A binder for this site on the DUF1488 domain-containing protein from Bosea has to cover a largely greasy surface while also dealing with the charged side chains and exposed backbone scattered across it. Here the binder is a nanobody. Every structure and binding effect described is computed, and nothing has been measured.

Target sequence: MRLAMAFVFDAHTAPDLANWRQGVRFCMVDGTRRATCLIGTSTLRELGPDELESDKQCLAQFYLHCGVIASAAARLLGAGVSEGNSIVQVMLANLL

Starting nanobody: EVQLVESGGGLVQAGGSLRLSCVASGITISESLMAWYRQPPGNERDWVATITREDTFYADSVKGRFTVSRDNAKNTLYLQMNSLEPEDTATYYCWDILRRIWGQGTLVTVSS

Predicted structure:
Amino acid sequence: MRLAMAFVFDAHTAPDLANWRQGVRFCMVDGTRRATCLIGTSTLRELGPDELESDKQCLAQFYLHCGVIASAAARLLGAGVSEGNSIVQVMLANLL
Amino acid sequence: EVQLVESGGGLVQAGGSLRLSCVASGITISESLMAWYRQPPGNERDWVATITREDTFYADSVKGRFTVSRDNAKNTLYLQMNSLEPEDTATYYCWDILRRIWGQGTLVTVSS
């Protein structure tokens, strides 16, 4: 029987802004494997009532809702969406 | 025609419990991304909790004390609040994230 390993948010790798405010990149880990994920700015904005007008606001929004974002990312990675060098995108539909 | 109506607020002593309801019409709660927010007197609205199809998420200040749930048959979202503190005094709102629709709010006052 294999131990099931789920990806979790990697708090040791700071999220950062993708080029030209595409969104927030963040890392997920499952013991030894690492996956790079992205949540787009428009999707991130939808999680709260306020506009996101600065990099600081985008990162704050990410941290505020990190739980729901990481849960969606973990489900995508558990379903086999990740392919090595590909960035896994967390879309609005994945948050539902 | 979409409407969210909160109820269940009131005056409660510190350490007490209260259950809020949010009855929805014009939408199906089981297919919605829903949240609870609260607005303390004289302050901005703060995020309290989010419920997705599969999971629930909470602000650090309420973790372990508050629980979100829903009853799909009644199309109703609930917020169970335990171990209430005076700092929980606020108007509580349910919010449909995708449709960006707020309820009217229900006032919770926690006395010392």

Numbering runs sequentially along each chain rather than following an antibody scheme. The nanobody's CDR3 meets the target's E46 to P49 stretch, supported by framework residues Y37 and W102 against target P49. Framework W47 and CDR2 lie along the target helix bearing L64 to R75, and all three CDRs reach the target's terminal L96. Each candidate carries mutations in the nanobody and is compared with the parent, the best design so far.

We begin in CDR2 with T52→S + E54→G. T52 only grazes target V68, L95 and L96, and E54 grazes target R75. Predicted affinity is about unchanged, so the parent stays. S52 hydrogen bonds to the backbone of target L95, and G54 makes no lasting contact. Nanobody R53 gains a bond to the target L96 backbone but sits near the like charge of target R75, so gains and costs may cancel.

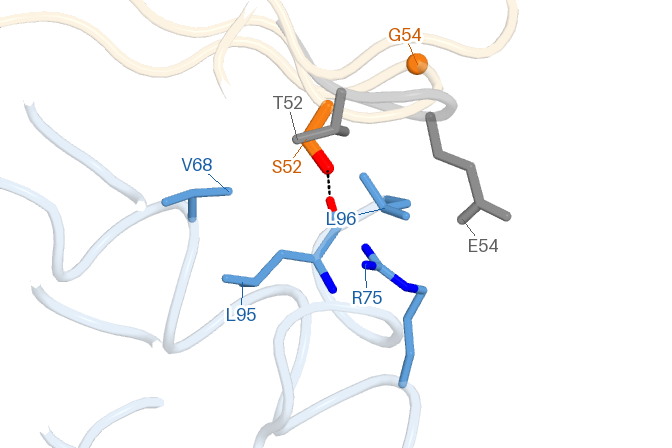
T52→S + E54→G beside target V68, R75, L95 and L96, with old side chains in gray, new ones in orange and target residues in blue. Here and below, any dashes link polar atoms that lie close in one sampled model; the discussion ignores those that don't recur across predictions.

E54→H replaces that same glutamate, at the fringe of target R75, with an imidazole. Predicted affinity rises, and this becomes the parent. H54 lies against R75 and hydrogen bonds to it. An acid looks like the natural partner for arginine, but the glutamate hardly engages it, whereas a flat ring probably gives it a surface to rest on.

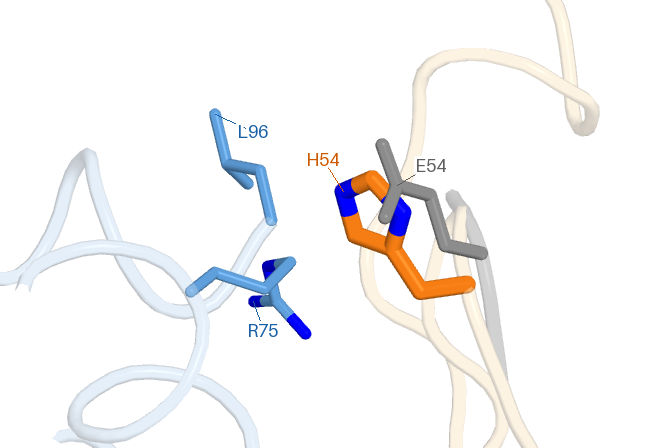
E54→H with target R75 and L96.

T52→K + R100→H pairs the lightly engaged threonine with a CDR3 arginine that forms a salt bridge to target E46 and hydrogen bonds to the backbone of target E46 and G48. Predicted affinity falls sharply. No reliable binding mode emerges, so there are no new contacts to read and the blame cannot be divided.

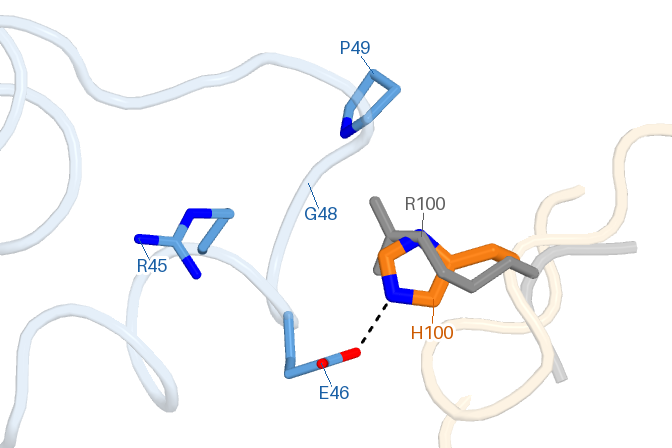
R100→H with target R45, E46, G48 and P49.

R100→S changes only the arginine that holds target E46 and G48. Again there is a large fall in predicted affinity. Serine keeps no stable contact with the target, presumably being too short to reach the backbone, and it has no charge to offer E46.

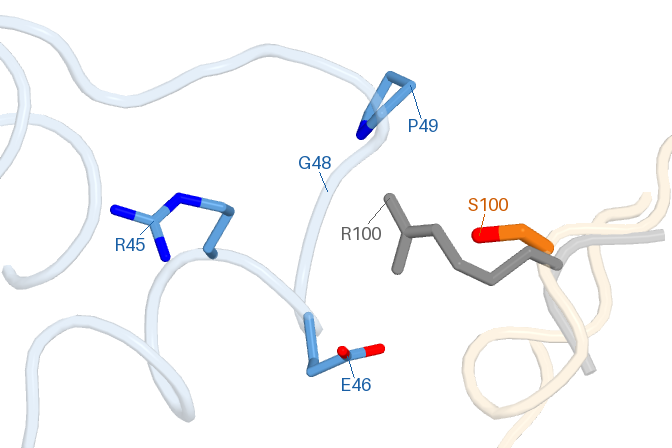
R100→S with target R45, E46, G48 and P49.

In F57→I + R100→K, the same arginine changes along with a CDR2 phenylalanine that rests on target G67, V68 and S71. Predicted affinity falls steeply, and the complex cannot be modelled with confidence. Lysine keeps the charge but lacks arginine's broad array of hydrogen bond donors, while isoleucine lacks a flat face. Either loss could be responsible.

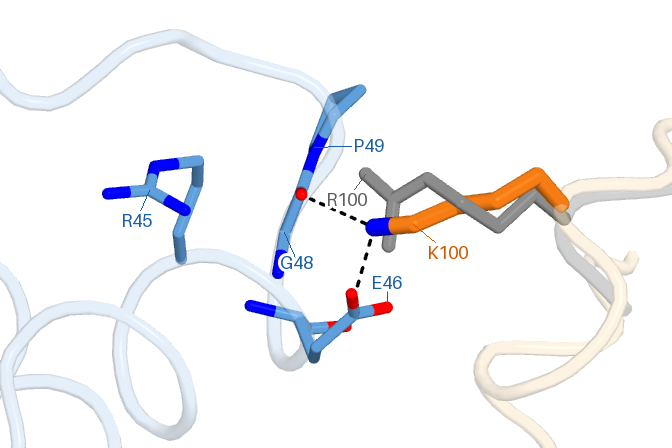
R100→K with target R45, E46, G48 and P49.

W95→G removes the CDR3 indole that covers target L47, G48 and P49. The fall in predicted affinity is large, with no trustworthy placement of the nanobody. Glycine likely leaves a hole in the interface and may loosen the loop as well.

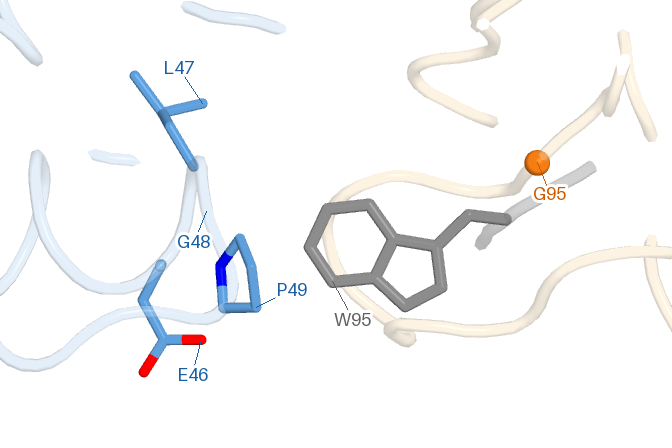
W95→G with target E46, L47, G48 and P49.

In CDR1, L33→M alters a leucine that sits against target L95 and L96. Predicted affinity holds level, and the parent is kept. Methionine touches the same leucines, suggesting that a flexible nonpolar chain of similar size does the same job.

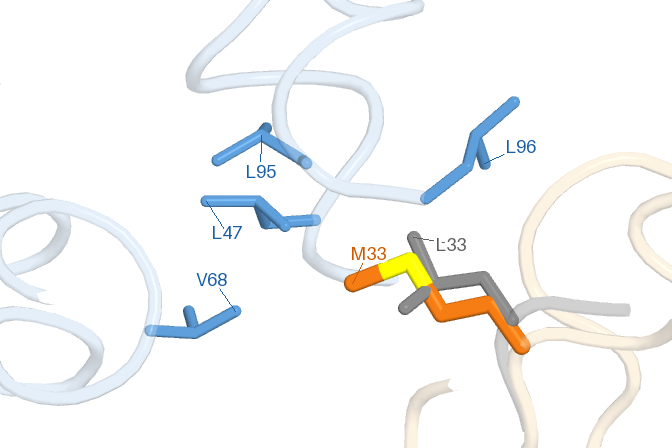
L33→M with target L47, V68, L95 and L96.

R100→H now comes alone, replacing the arginine bound to target E46 and G48. Predicted affinity falls a long way. H100 contacts and hydrogen bonds to target E46, and nanobody Y37 picks up the backbone of target L47, but the salt bridge and the arginine's backbone bonds are gone. Taken with the serine result, this suggests that the position needs arginine's combination of reach, charge and donors.

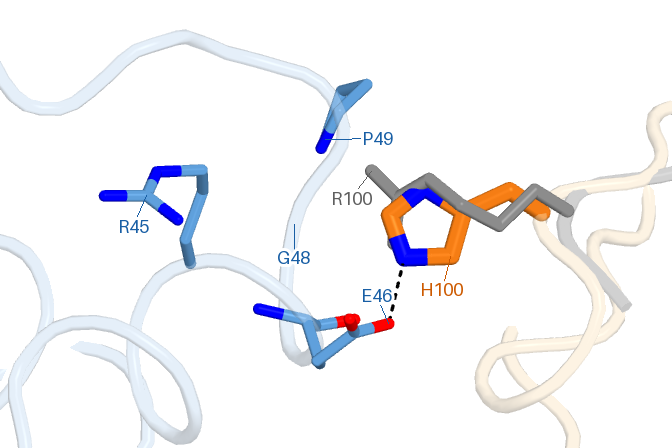
R100→H with target R45, E46, G48 and P49.

W95→Y + L98→F changes the tryptophan over target L47 to P49 and the CDR3 leucine against target L92 and L96. Predicted affinity falls heavily. F98 keeps the leucine's partners, but Y95 only brushes target G48 and P49, leaving nanobody I97 to meet target L47. The smaller ring at 95 is the likelier cause, though the phenylalanine is never tested separately.

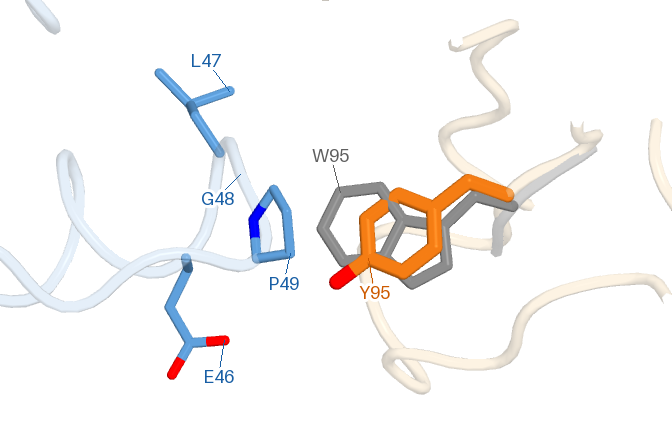
W95→Y with target E46, L47, G48 and P49.

H54→W enlarges the ring that leans on and hydrogen bonds to target R75. There is no real change in predicted affinity, and histidine stays. Tryptophan gives up the hydrogen bond but lies against both target R75 and L96. Since either ring serves, covering the arginine may matter more than bonding to it.

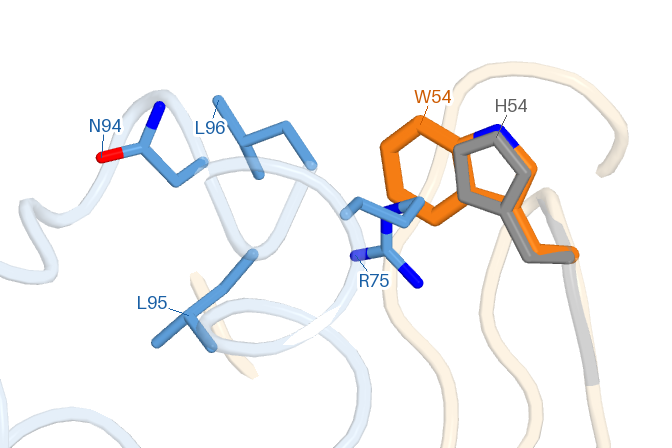
H54→W with target R75, N94, L95 and L96.

H54→W + F57→M repeats that change beside target R75 and also replaces the phenylalanine on target G67, V68 and S71. Predicted affinity falls far below the parent's. W54 sits as before, while M57 keeps G67 and V68 but loses S71. Nanobody D55 gains bonds to target S71 and R75, and I97 meets target L47, without rescuing the design. Because W54 alone is neutral, methionine is the probable culprit, perhaps because a flexible chain covers the helix at glycine 67 less well than a ring.

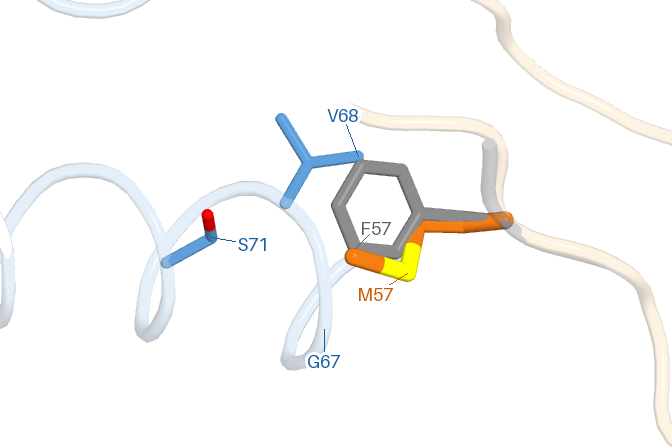
F57→M with target G67, V68 and S71.

L33→Y + I97→S changes the leucine on target L95 and L96 and a CDR3 isoleucine that just skims target E46 and L47. A steep fall in predicted affinity follows. Y33 contacts target L47 instead of the terminal leucines, and S97 bonds to the target E46 backbone. Nanobody R100 loses its own bond to that backbone and picks up target P49, while L98 lets go of target L92. Disturbing these neighbors probably costs more than the new contacts return.

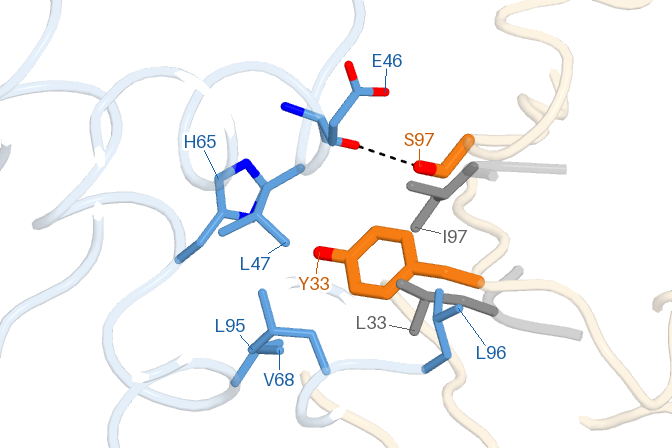
L33→Y + I97→S with target E46, L47, H65, V68, L95 and L96.

Back in CDR2, T52→N + F57→H changes the threonine skimming target V68, L95 and L96 and the phenylalanine on target G67, V68 and S71. Predicted affinity rises, and both mutations pass into the new parent. N52 bonds to the target L95 backbone and rests against L96. H57 keeps a ring over target G67 and V68, while nanobody D55 now hydrogen bonds to target S71 and forms a salt bridge with R75. Neither mutation can take sole credit. Similar bonds appear with S52 and with M57 without any net benefit, so the gain may depend on adding them while keeping good packing.

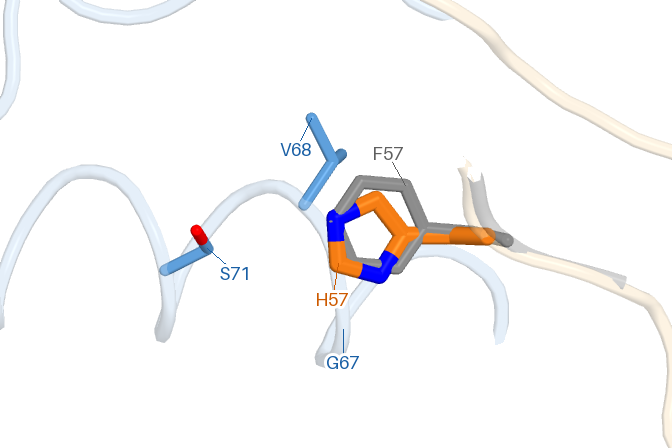
F57→H with target G67, V68 and S71.

I97→Y puts a large ring where isoleucine makes only glancing contact with target E46 and L47. Predicted affinity falls. Y97 settles on target L47, but nanobody W95 loses target L47 and G48, and R100 trades its bond to the target E46 backbone for one to P49. The tyrosine seems to compete with residues that already serve this patch.

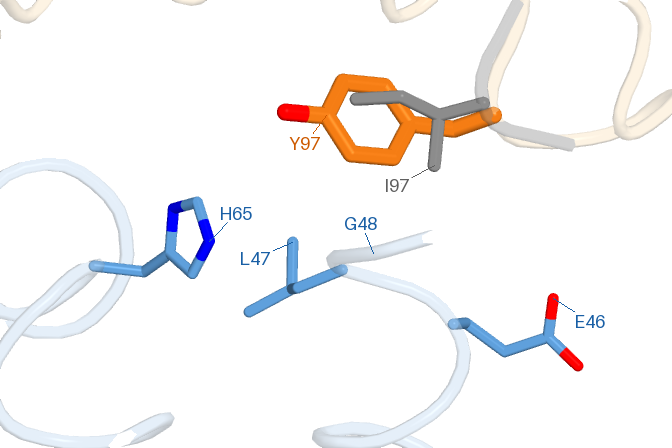
I97→Y with target E46, L47, G48 and H65.

D55→E + H57→F lengthens the acid bonded to target S71 and R75 and restores phenylalanine where histidine covers target G67 and V68. Predicted affinity stays about where it is, so neither is adopted. E55 keeps the S71 bond but loses the salt bridge, and nanobody L33 loses target L96. In apparent compensation, F57 extends to target S71 and H54 regains a hydrogen bond to target R75.

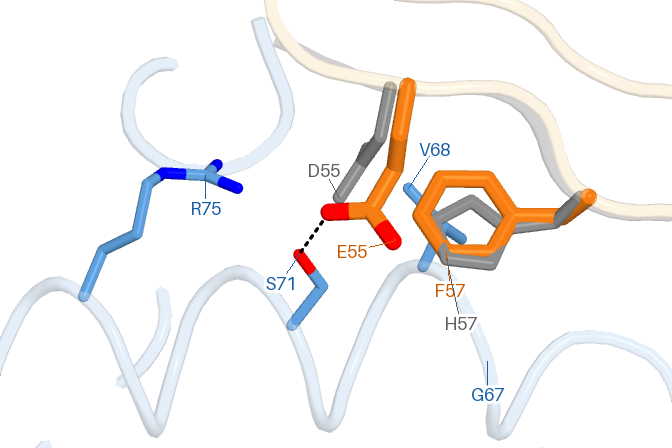
D55→E + H57→F with target G67, V68, S71 and R75.

R53→I + H57→Y changes the CDR2 arginine lying against target L96 and the histidine over target G67 and V68. The result is essentially a tie in predicted affinity, and the parent stands. I53 bonds backbone to backbone with target L96, which needs no particular side chain. Y57 covers the helix and hydrogen bonds to target S71, and H54 bonds to target R75, while D55 loses both those partners. This looks like an even exchange of polar contacts.

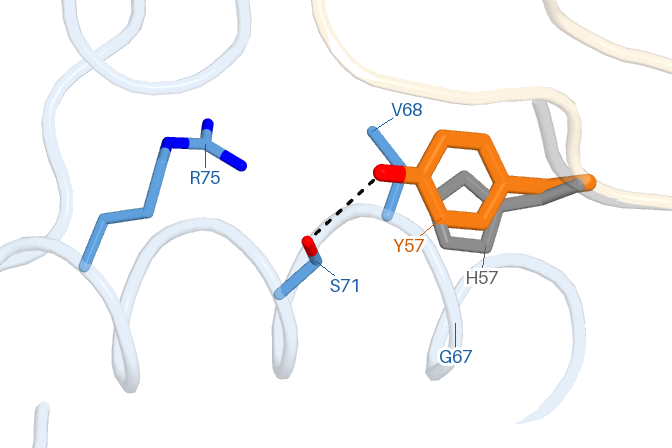
H57→Y with target G67, V68, S71 and R75.

L33→Y, this time by itself, replaces the leucine against target L95 and L96. Predicted affinity falls. Y33 keeps those partners and adds target L47, and nanobody Y37 bonds to the L47 backbone. The contacts do not explain the loss, though a rigid, polar-tipped ring may fit here less comfortably than leucine or methionine.

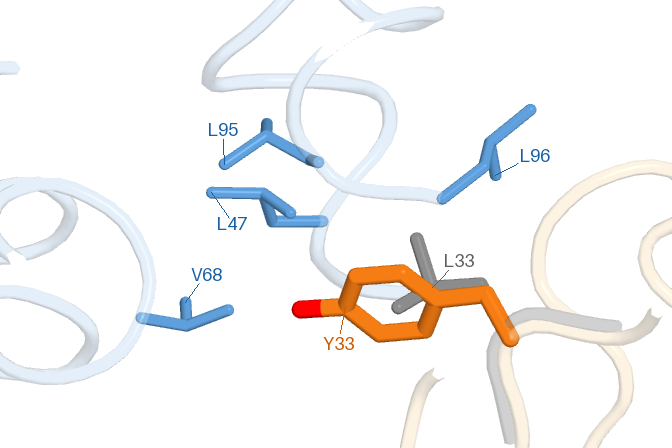
L33→Y with target L47, V68, L95 and L96.

The best design overall carries T52→N + E54→H + F57→H, all in CDR2. Its predicted affinity is far above that of the starting nanobody, and its interface is modelled with confidence.

Final nanobody: EVQLVESGGGLVQAGGSLRLSCVASGITISESLMAWYRQPPGNERDWVATINRHDTHYADSVKGRFTVSRDNAKNTLYLQMNSLEPEDTATYYCWDILRRIWGQGTLVTVSS

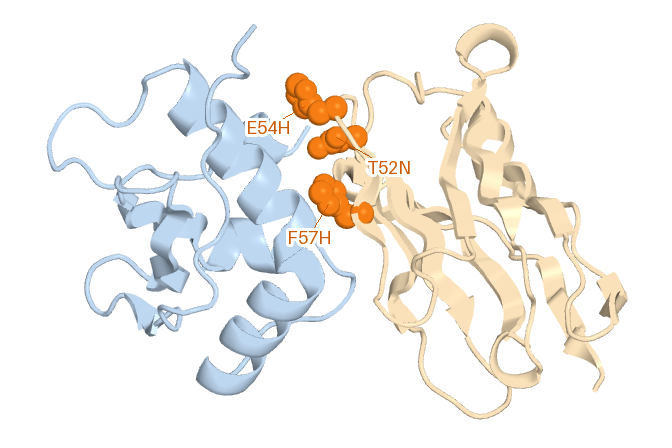
The final complex, with the target in pale blue, the nanobody in pale orange and the side chains that differ from the start as orange spheres.

For this target, the predictions favor a binder with arginine at 100 to hold target E46 and the nearby backbone, and tryptophan at 95 to cover target L47 to P49. They favor leucine or methionine at 33 against the target's terminal leucines, with L98 retained beside it. Framework Y37, W47 and W102 also contribute contacts, although they are never varied.

The room for predicted improvement lies in CDR2. Position 54 suits histidine or tryptophan against target R75, and 57 suits an aromatic ring over target G67 and V68. The best combination has histidine at both, asparagine at 52 for the target L95 backbone, and D55 engaging target S71 and R75. The changes to avoid are replacing R100, shrinking W95, losing the ring at 57, and putting tyrosine at 33 or 97, where extra contact with target L47 comes with lower predicted affinity.